Researcher: The target is a DUF2019 domain-containing protein from Gammaproteobacteria, possibly one domain of it. The site is mostly helical, with both charged and hydrophobic side chains.

Target sequence: MAISEGDWNKFKELRKIALERFHLGVLSNAKSVSENEALSPVNRYRTLCRLVMGRDKDIVRIFDGFSRSWALDSLALMVAHDLLTDTELEVLSEGARDAISYAVRQPYEINWVDLPESAP

Starting nanobody: EVQLVESGGGVVQPGGSLRLSCAASGFTDNNPPMYWYRQAAGIERELIASITFYGIKLYVDSVKGRFTISRDNSENTMYLQMNSLRAEDTGLYYCAAPKNPRIVAYSGRGYLYWGQGTLVTVSS

Modeller: Every structure and outcome here is a prediction model's reading of the interface, not a laboratory measurement. Numbering is sequential along each chain. Initially, the binder's CDR2 residues T52, I56 and L58 surround target I17, its Y35, Y37 and L47 meet target T87, and CDR3 reaches target D82. Each trial is compared with the reference, the best design so far.

Researcher: What does Y54T/I103V/Y106F/G108T do?

Modeller: Predicted affinity is higher, making this the reference. In CDR2, Y54 lay against target E20 and L24; the smaller T54 hydrogen-bonds to E20. In CDR3, V103 meets target S28, while F106 and T108 graze target D82. The pose shifts, losing backbone hydrogen bonds to target K10 and D82, and no substitution can be credited alone.

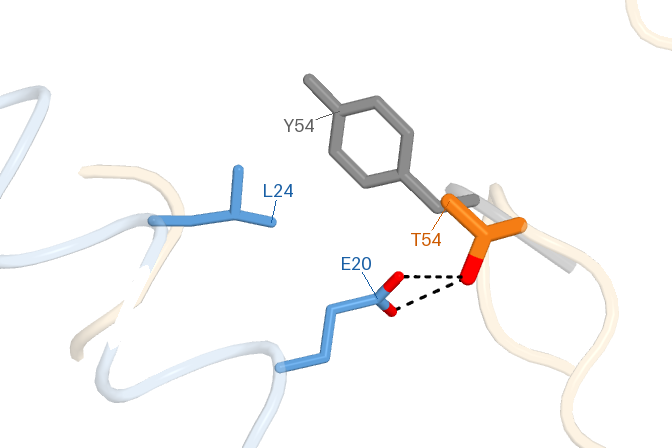
Y54T beside target E20 and L24, with the old side chain gray, the new orange and target residues blue. In every panel, a dashed line is a polar contact in that particular model; the discussion ignores those that don't recur across predictions.

Researcher: And N31I/Y111Q?

Modeller: It is predicted to be advantageous and carries forward. Neither position, in CDR1 and CDR3 respectively, steadily contacts the target before or after. Binder F106 gains contact with target T85, suggesting an indirect effect.

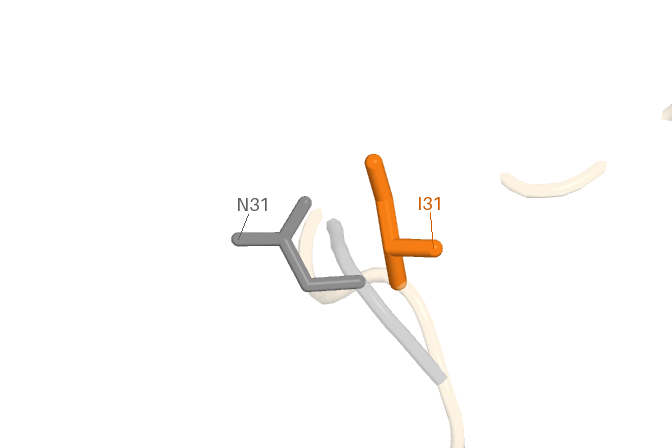
N31I, with no target residue close enough to draw.

Researcher: How does S50K/R102V fare?

Modeller: Predicted affinity is far lower, so the reference stays. There is no reliable pose, leaving only the old contacts to reason from. Valine cannot keep CDR3 R102's salt bridge to target D82, and lysine may not fit where CDR2's small S50 grazed target E88.

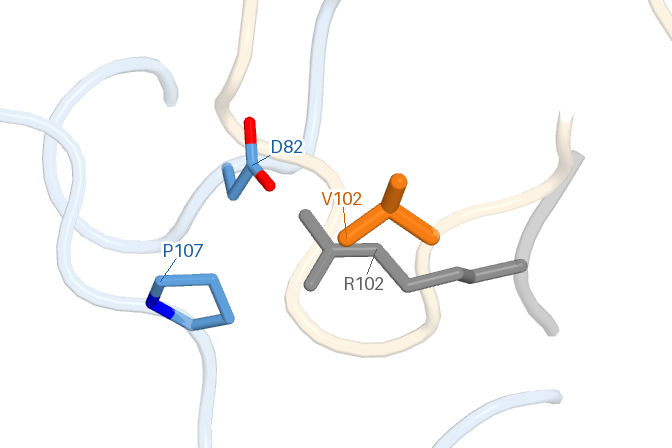
R102V overlaid on the reference pose, with target D82 and P107.

Researcher: What about Y35F/L58W/Y59W/A105R?

Modeller: This is predicted to be very damaging, and placement becomes uncertain. Phenylalanine lacks the hydroxyl of CDR1's Y35, which hydrogen-bonded to target T85. Tryptophan may also overfill binder L58's space among target L14, I17 and V91.

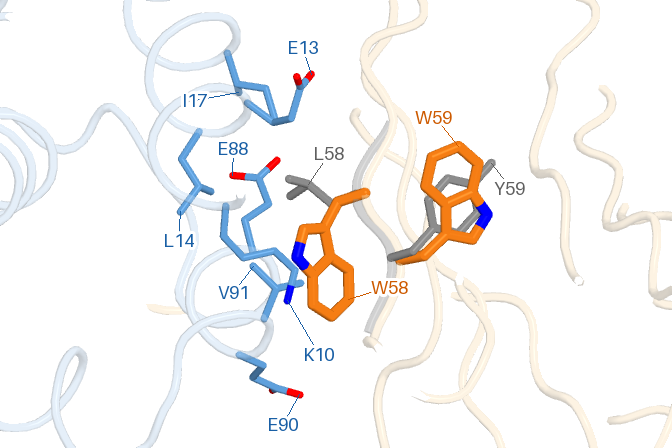
L58W/Y59W on the reference pose, with target K10, L14, I17 and V91.

Researcher: What happens with T54Y/Y59D/F106Q/G110H?

Modeller: Predicted affinity is much lower, with no dependable pose. The binder gives up T54's hydrogen bond to target E20 and the F106 ring that rested on target R21 and T85. Either could matter, as could the other substitutions.

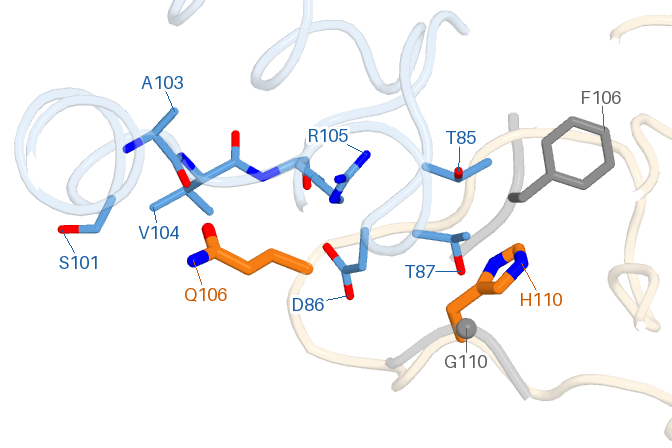
F106Q/G110H on the reference pose, with target T85, D86, T87 and R105.

Researcher: And Y35S/G110Q?

Modeller: The pair is predicted to be severely damaging, and the pose is unresolved. Serine is probably too short to reach target T85 and T87 as Y35 did. Glutamine may add crowding where CDR3's G110 brushed target D86.

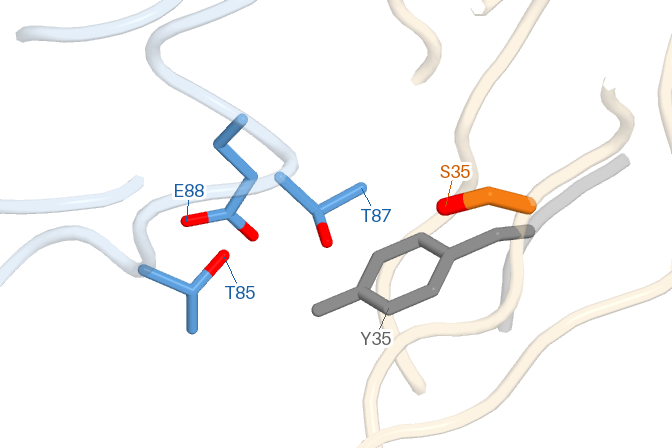
Y35S with target T85, T87 and E88.

Researcher: What does T54R/T108R give?

Modeller: Far lower predicted affinity, without a trustworthy pose. T54 bonded to target E20, and T108 skimmed target D86 and R105. Arginine might seem suited to those acids, but its length, or repulsion from target R105, may outweigh the attraction.

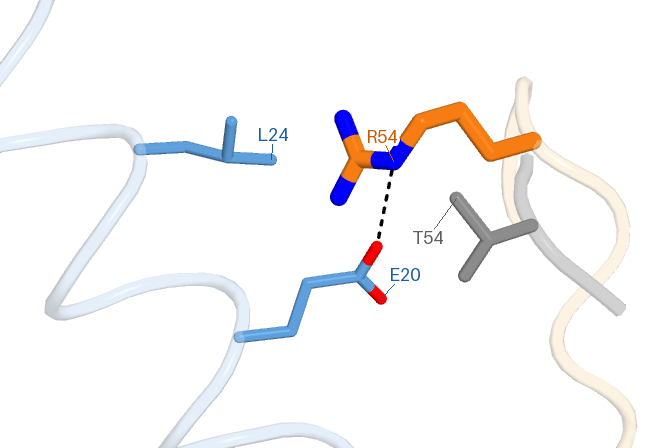
T54R with target E20 and L24.

Researcher: How about A105L/S107I/G110L/L112R in CDR3?

Modeller: It is predicted to be highly damaging, leaving placement unclear. Binder A105 sat against target D82, and binder G110 and L112 lightly touched target D86 and T87. Every replacement is larger, so the loop may no longer fit.

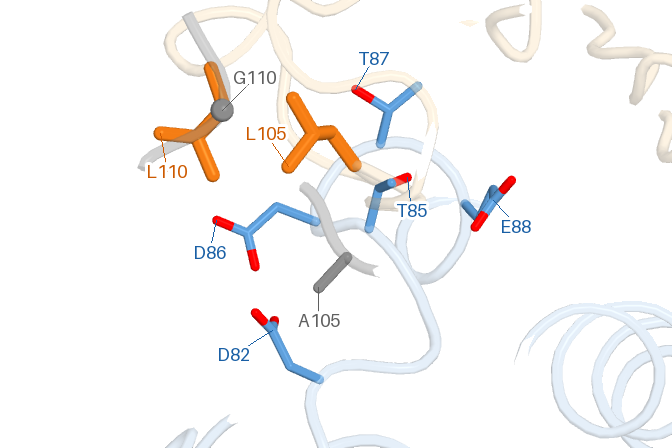
A105L/G110L on the reference pose, with target D82, T85, D86 and T87.

Researcher: And R102T/T108H?

Modeller: Predicted affinity is much lower. Neutral T102 only grazes target D82, where arginine formed a salt bridge. H108 makes no lasting contact, and binder F106 loses its packing against target T85. Together these suggest a loosened CDR3.

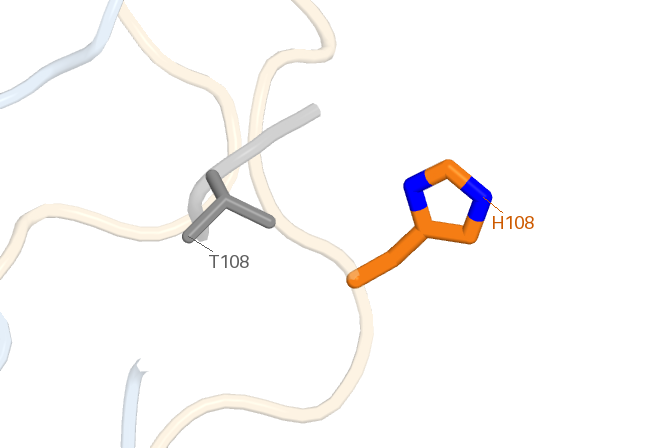
T108H, with the old binder laid onto the new pose and no target residue in drawing range.

Researcher: What comes of P33Q/T54E?

Modeller: A large drop in predicted affinity, with an uncertain pose. Glutamate replaces target E20's hydrogen-bond partner with a like charge, probably repelling it. Losing P33, which brushed target R21 and E88, could also reshape CDR1.

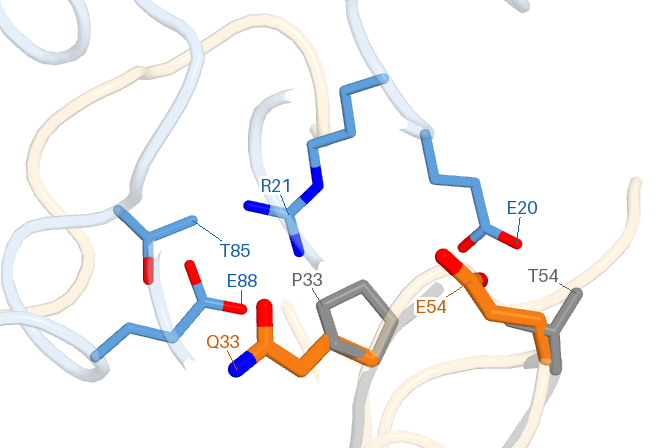
P33Q/T54E on the reference pose, with target E20, R21, T85 and E88.

Researcher: How does L58H/V103I compare?

Modeller: It is predicted to be very damaging and yields no reliable pose. V103 touched target L24 and S28, but the starting design accommodated isoleucine there. Suspicion therefore leans toward polar histidine, which may suit target L14, I17 and V91 less than leucine does.

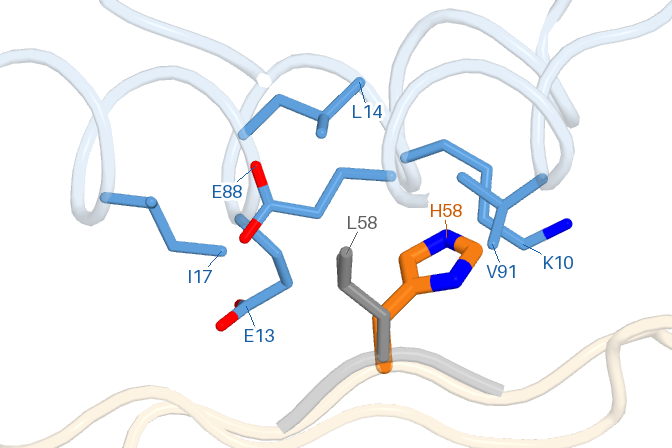
L58H on the reference pose, with target L14, I17, E88 and V91.

Researcher: And K57R/Y59L in CDR2?

Modeller: Predicted affinity is far lower, and placement is doubtful. K57 only skimmed target E13, as Y59 did target K10 and V91, so the contacts don't explain the loss.

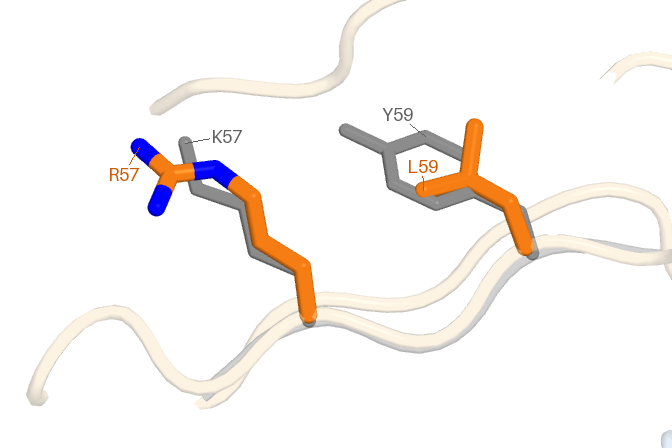
K57R/Y59L, with no target residue near enough to show.

Researcher: What about S50Y/I56Y?

Modeller: This trial is predicted to be strongly damaging, with no settled pose. S50 lay near target E88, and I56 against target K16 and I17. Two aromatic rings may be too bulky for this face of CDR2.

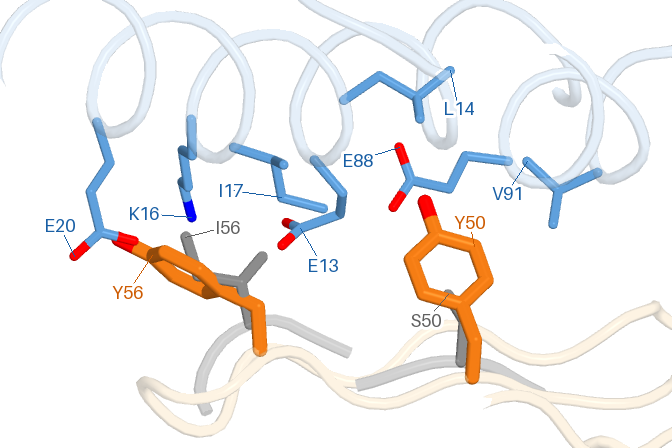
S50Y/I56Y with target K16, I17, E20 and E88.

Researcher: And P33W/T54K/I56M/L58K?

Modeller: Predicted affinity falls sharply, and the binder cannot be confidently placed. Three CDR2 contacts change together. Lysine at 58 would bring charge against target L14, I17 and V91, a plausible cost, while lysine at 54 may not reproduce threonine's fit with target E20.

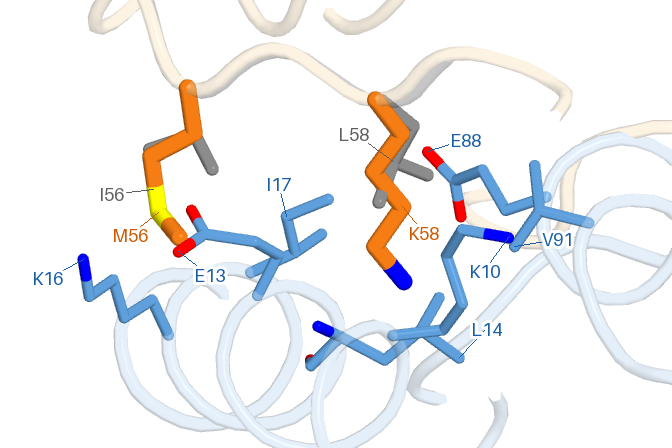
I56M/L58K on the reference pose, with target L14, K16, I17 and V91.

Researcher: What does P101S/V104T do in CDR3?

Modeller: Predicted affinity is higher, and this becomes the reference. Position 101 has no steady contact either way. V104 rested on target R21 and G25, whereas T104 merely brushes target D82. These contacts don't explain the gain; perhaps the loop settles differently.

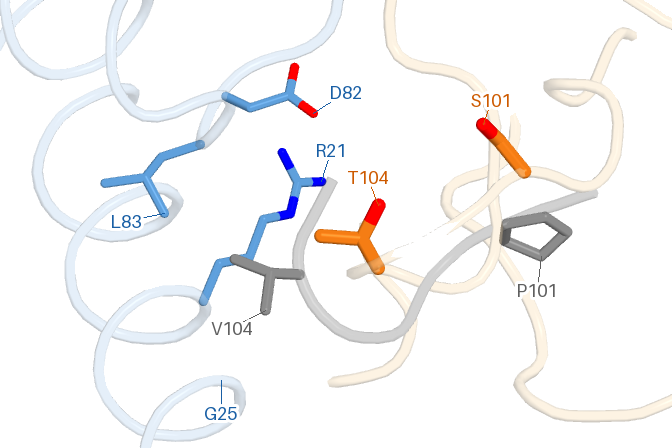
P101S/V104T with target R21, G25, D82 and L83.

Researcher: How about D29F/P32Y in CDR1?

Modeller: The pair is predicted to be very damaging, with the pose unresolved. Neither original residue steadily touched the target, so contacts offer no explanation, though the loop's shape might change.

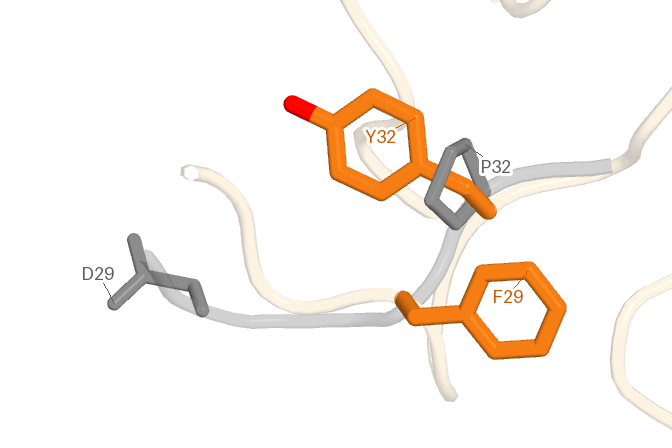
D29F/P32Y on the reference pose, with no target residue in drawing range.

Researcher: And I56Q/T104L/R109T/G110T?

Modeller: Much lower predicted affinity, without a dependable pose. R109T removes a like charge beside target R105, but also the arginine that packed there. Polar glutamine may poorly replace I56 against target K16 and I17. The effects cannot be separated.

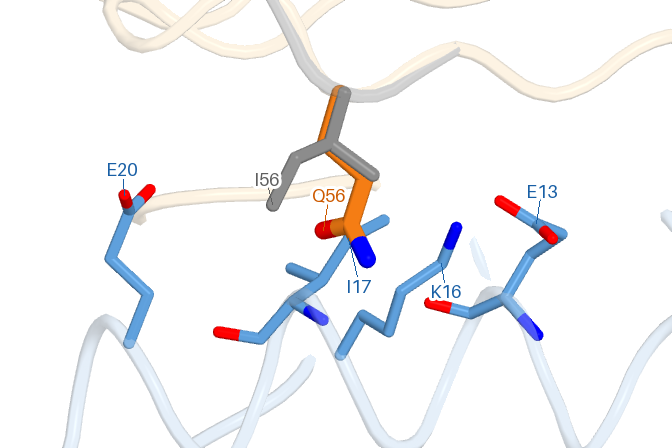
I56Q on the reference pose, with target E13, K16, I17 and E20.

Researcher: What happens with N30S/F53G?

Modeller: It is predicted to be severely damaging. Neither position, in CDR1 and CDR2 respectively, holds a target contact before or after. Yet binder I56 loses target K16 and binder T108 loses target D82, although binder Y59 regains its backbone hydrogen bond to target K10. The replaced residues may support loop shape.

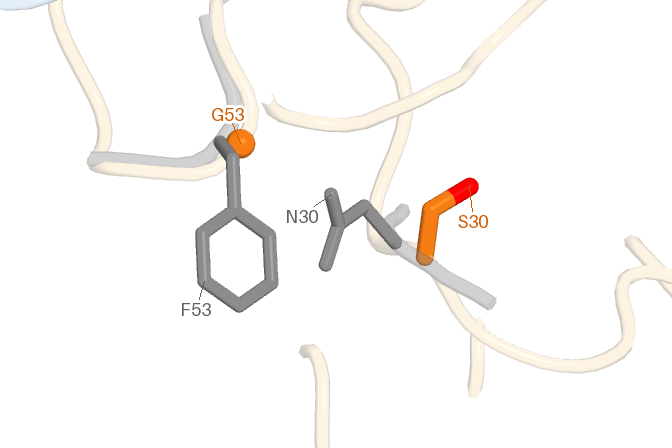
N30S/F53G, with no target residue close enough to draw.

Researcher: Which design is best overall?

Modeller: The one carrying N31I/Y54T/P101S/I103V/V104T/Y106F/G108T/Y111Q. Its predicted affinity is far higher than the starting design's, with moderate confidence in the interface.

Final sequence: EVQLVESGGGVVQPGGSLRLSCAASGFTDNIPPMYWYRQAAGIERELIASITFTGIKLYVDSVKGRFTISRDNSENTMYLQMNSLRAEDTGLYYCAAPKNSRVTAFSTRGQLYWGQGTLVTVSS

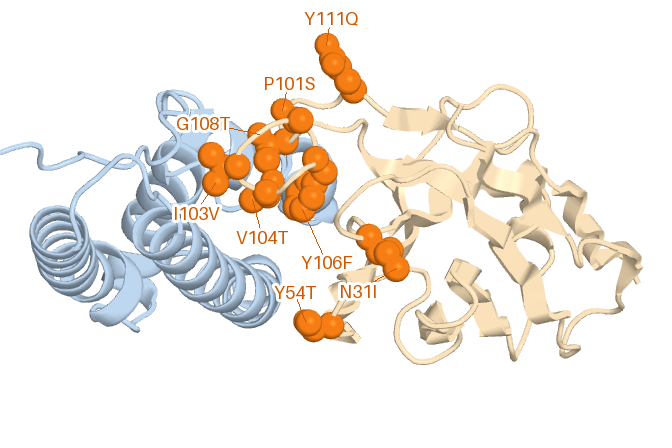
The final complex, target pale blue and binder pale orange, with side chains that differ from the start as orange spheres.

Researcher: What does this target want from a binder?

Modeller: Substitutions always came in groups, so individual preferences are inferences. In CDR2, the predictions favor aliphatic I56 and L58 around target I17, with T52 alongside, and a small hydrogen-bonding threonine at 54 facing target E20. They keep binder Y35, Y37 and L47 around target T87, the tyrosines supplying hydrogen bonds, and acidic binder D61 paired with target K10.

In CDR3, they favor aromatic F106 against target R21 and T85, and T108 hydrogen-bonding to target D82, R105 and the D86 backbone. Binder R102 is retained, though it finally rests on target P107 rather than bridging to D82.

The predictions disfavor designs with bulky or polar replacements at binder 56 and 58, charge at 54, larger residues at 50 and 110, or loss of Y35. They also suggest caution with loop residues such as binder P32 and F53, which may matter without touching the target.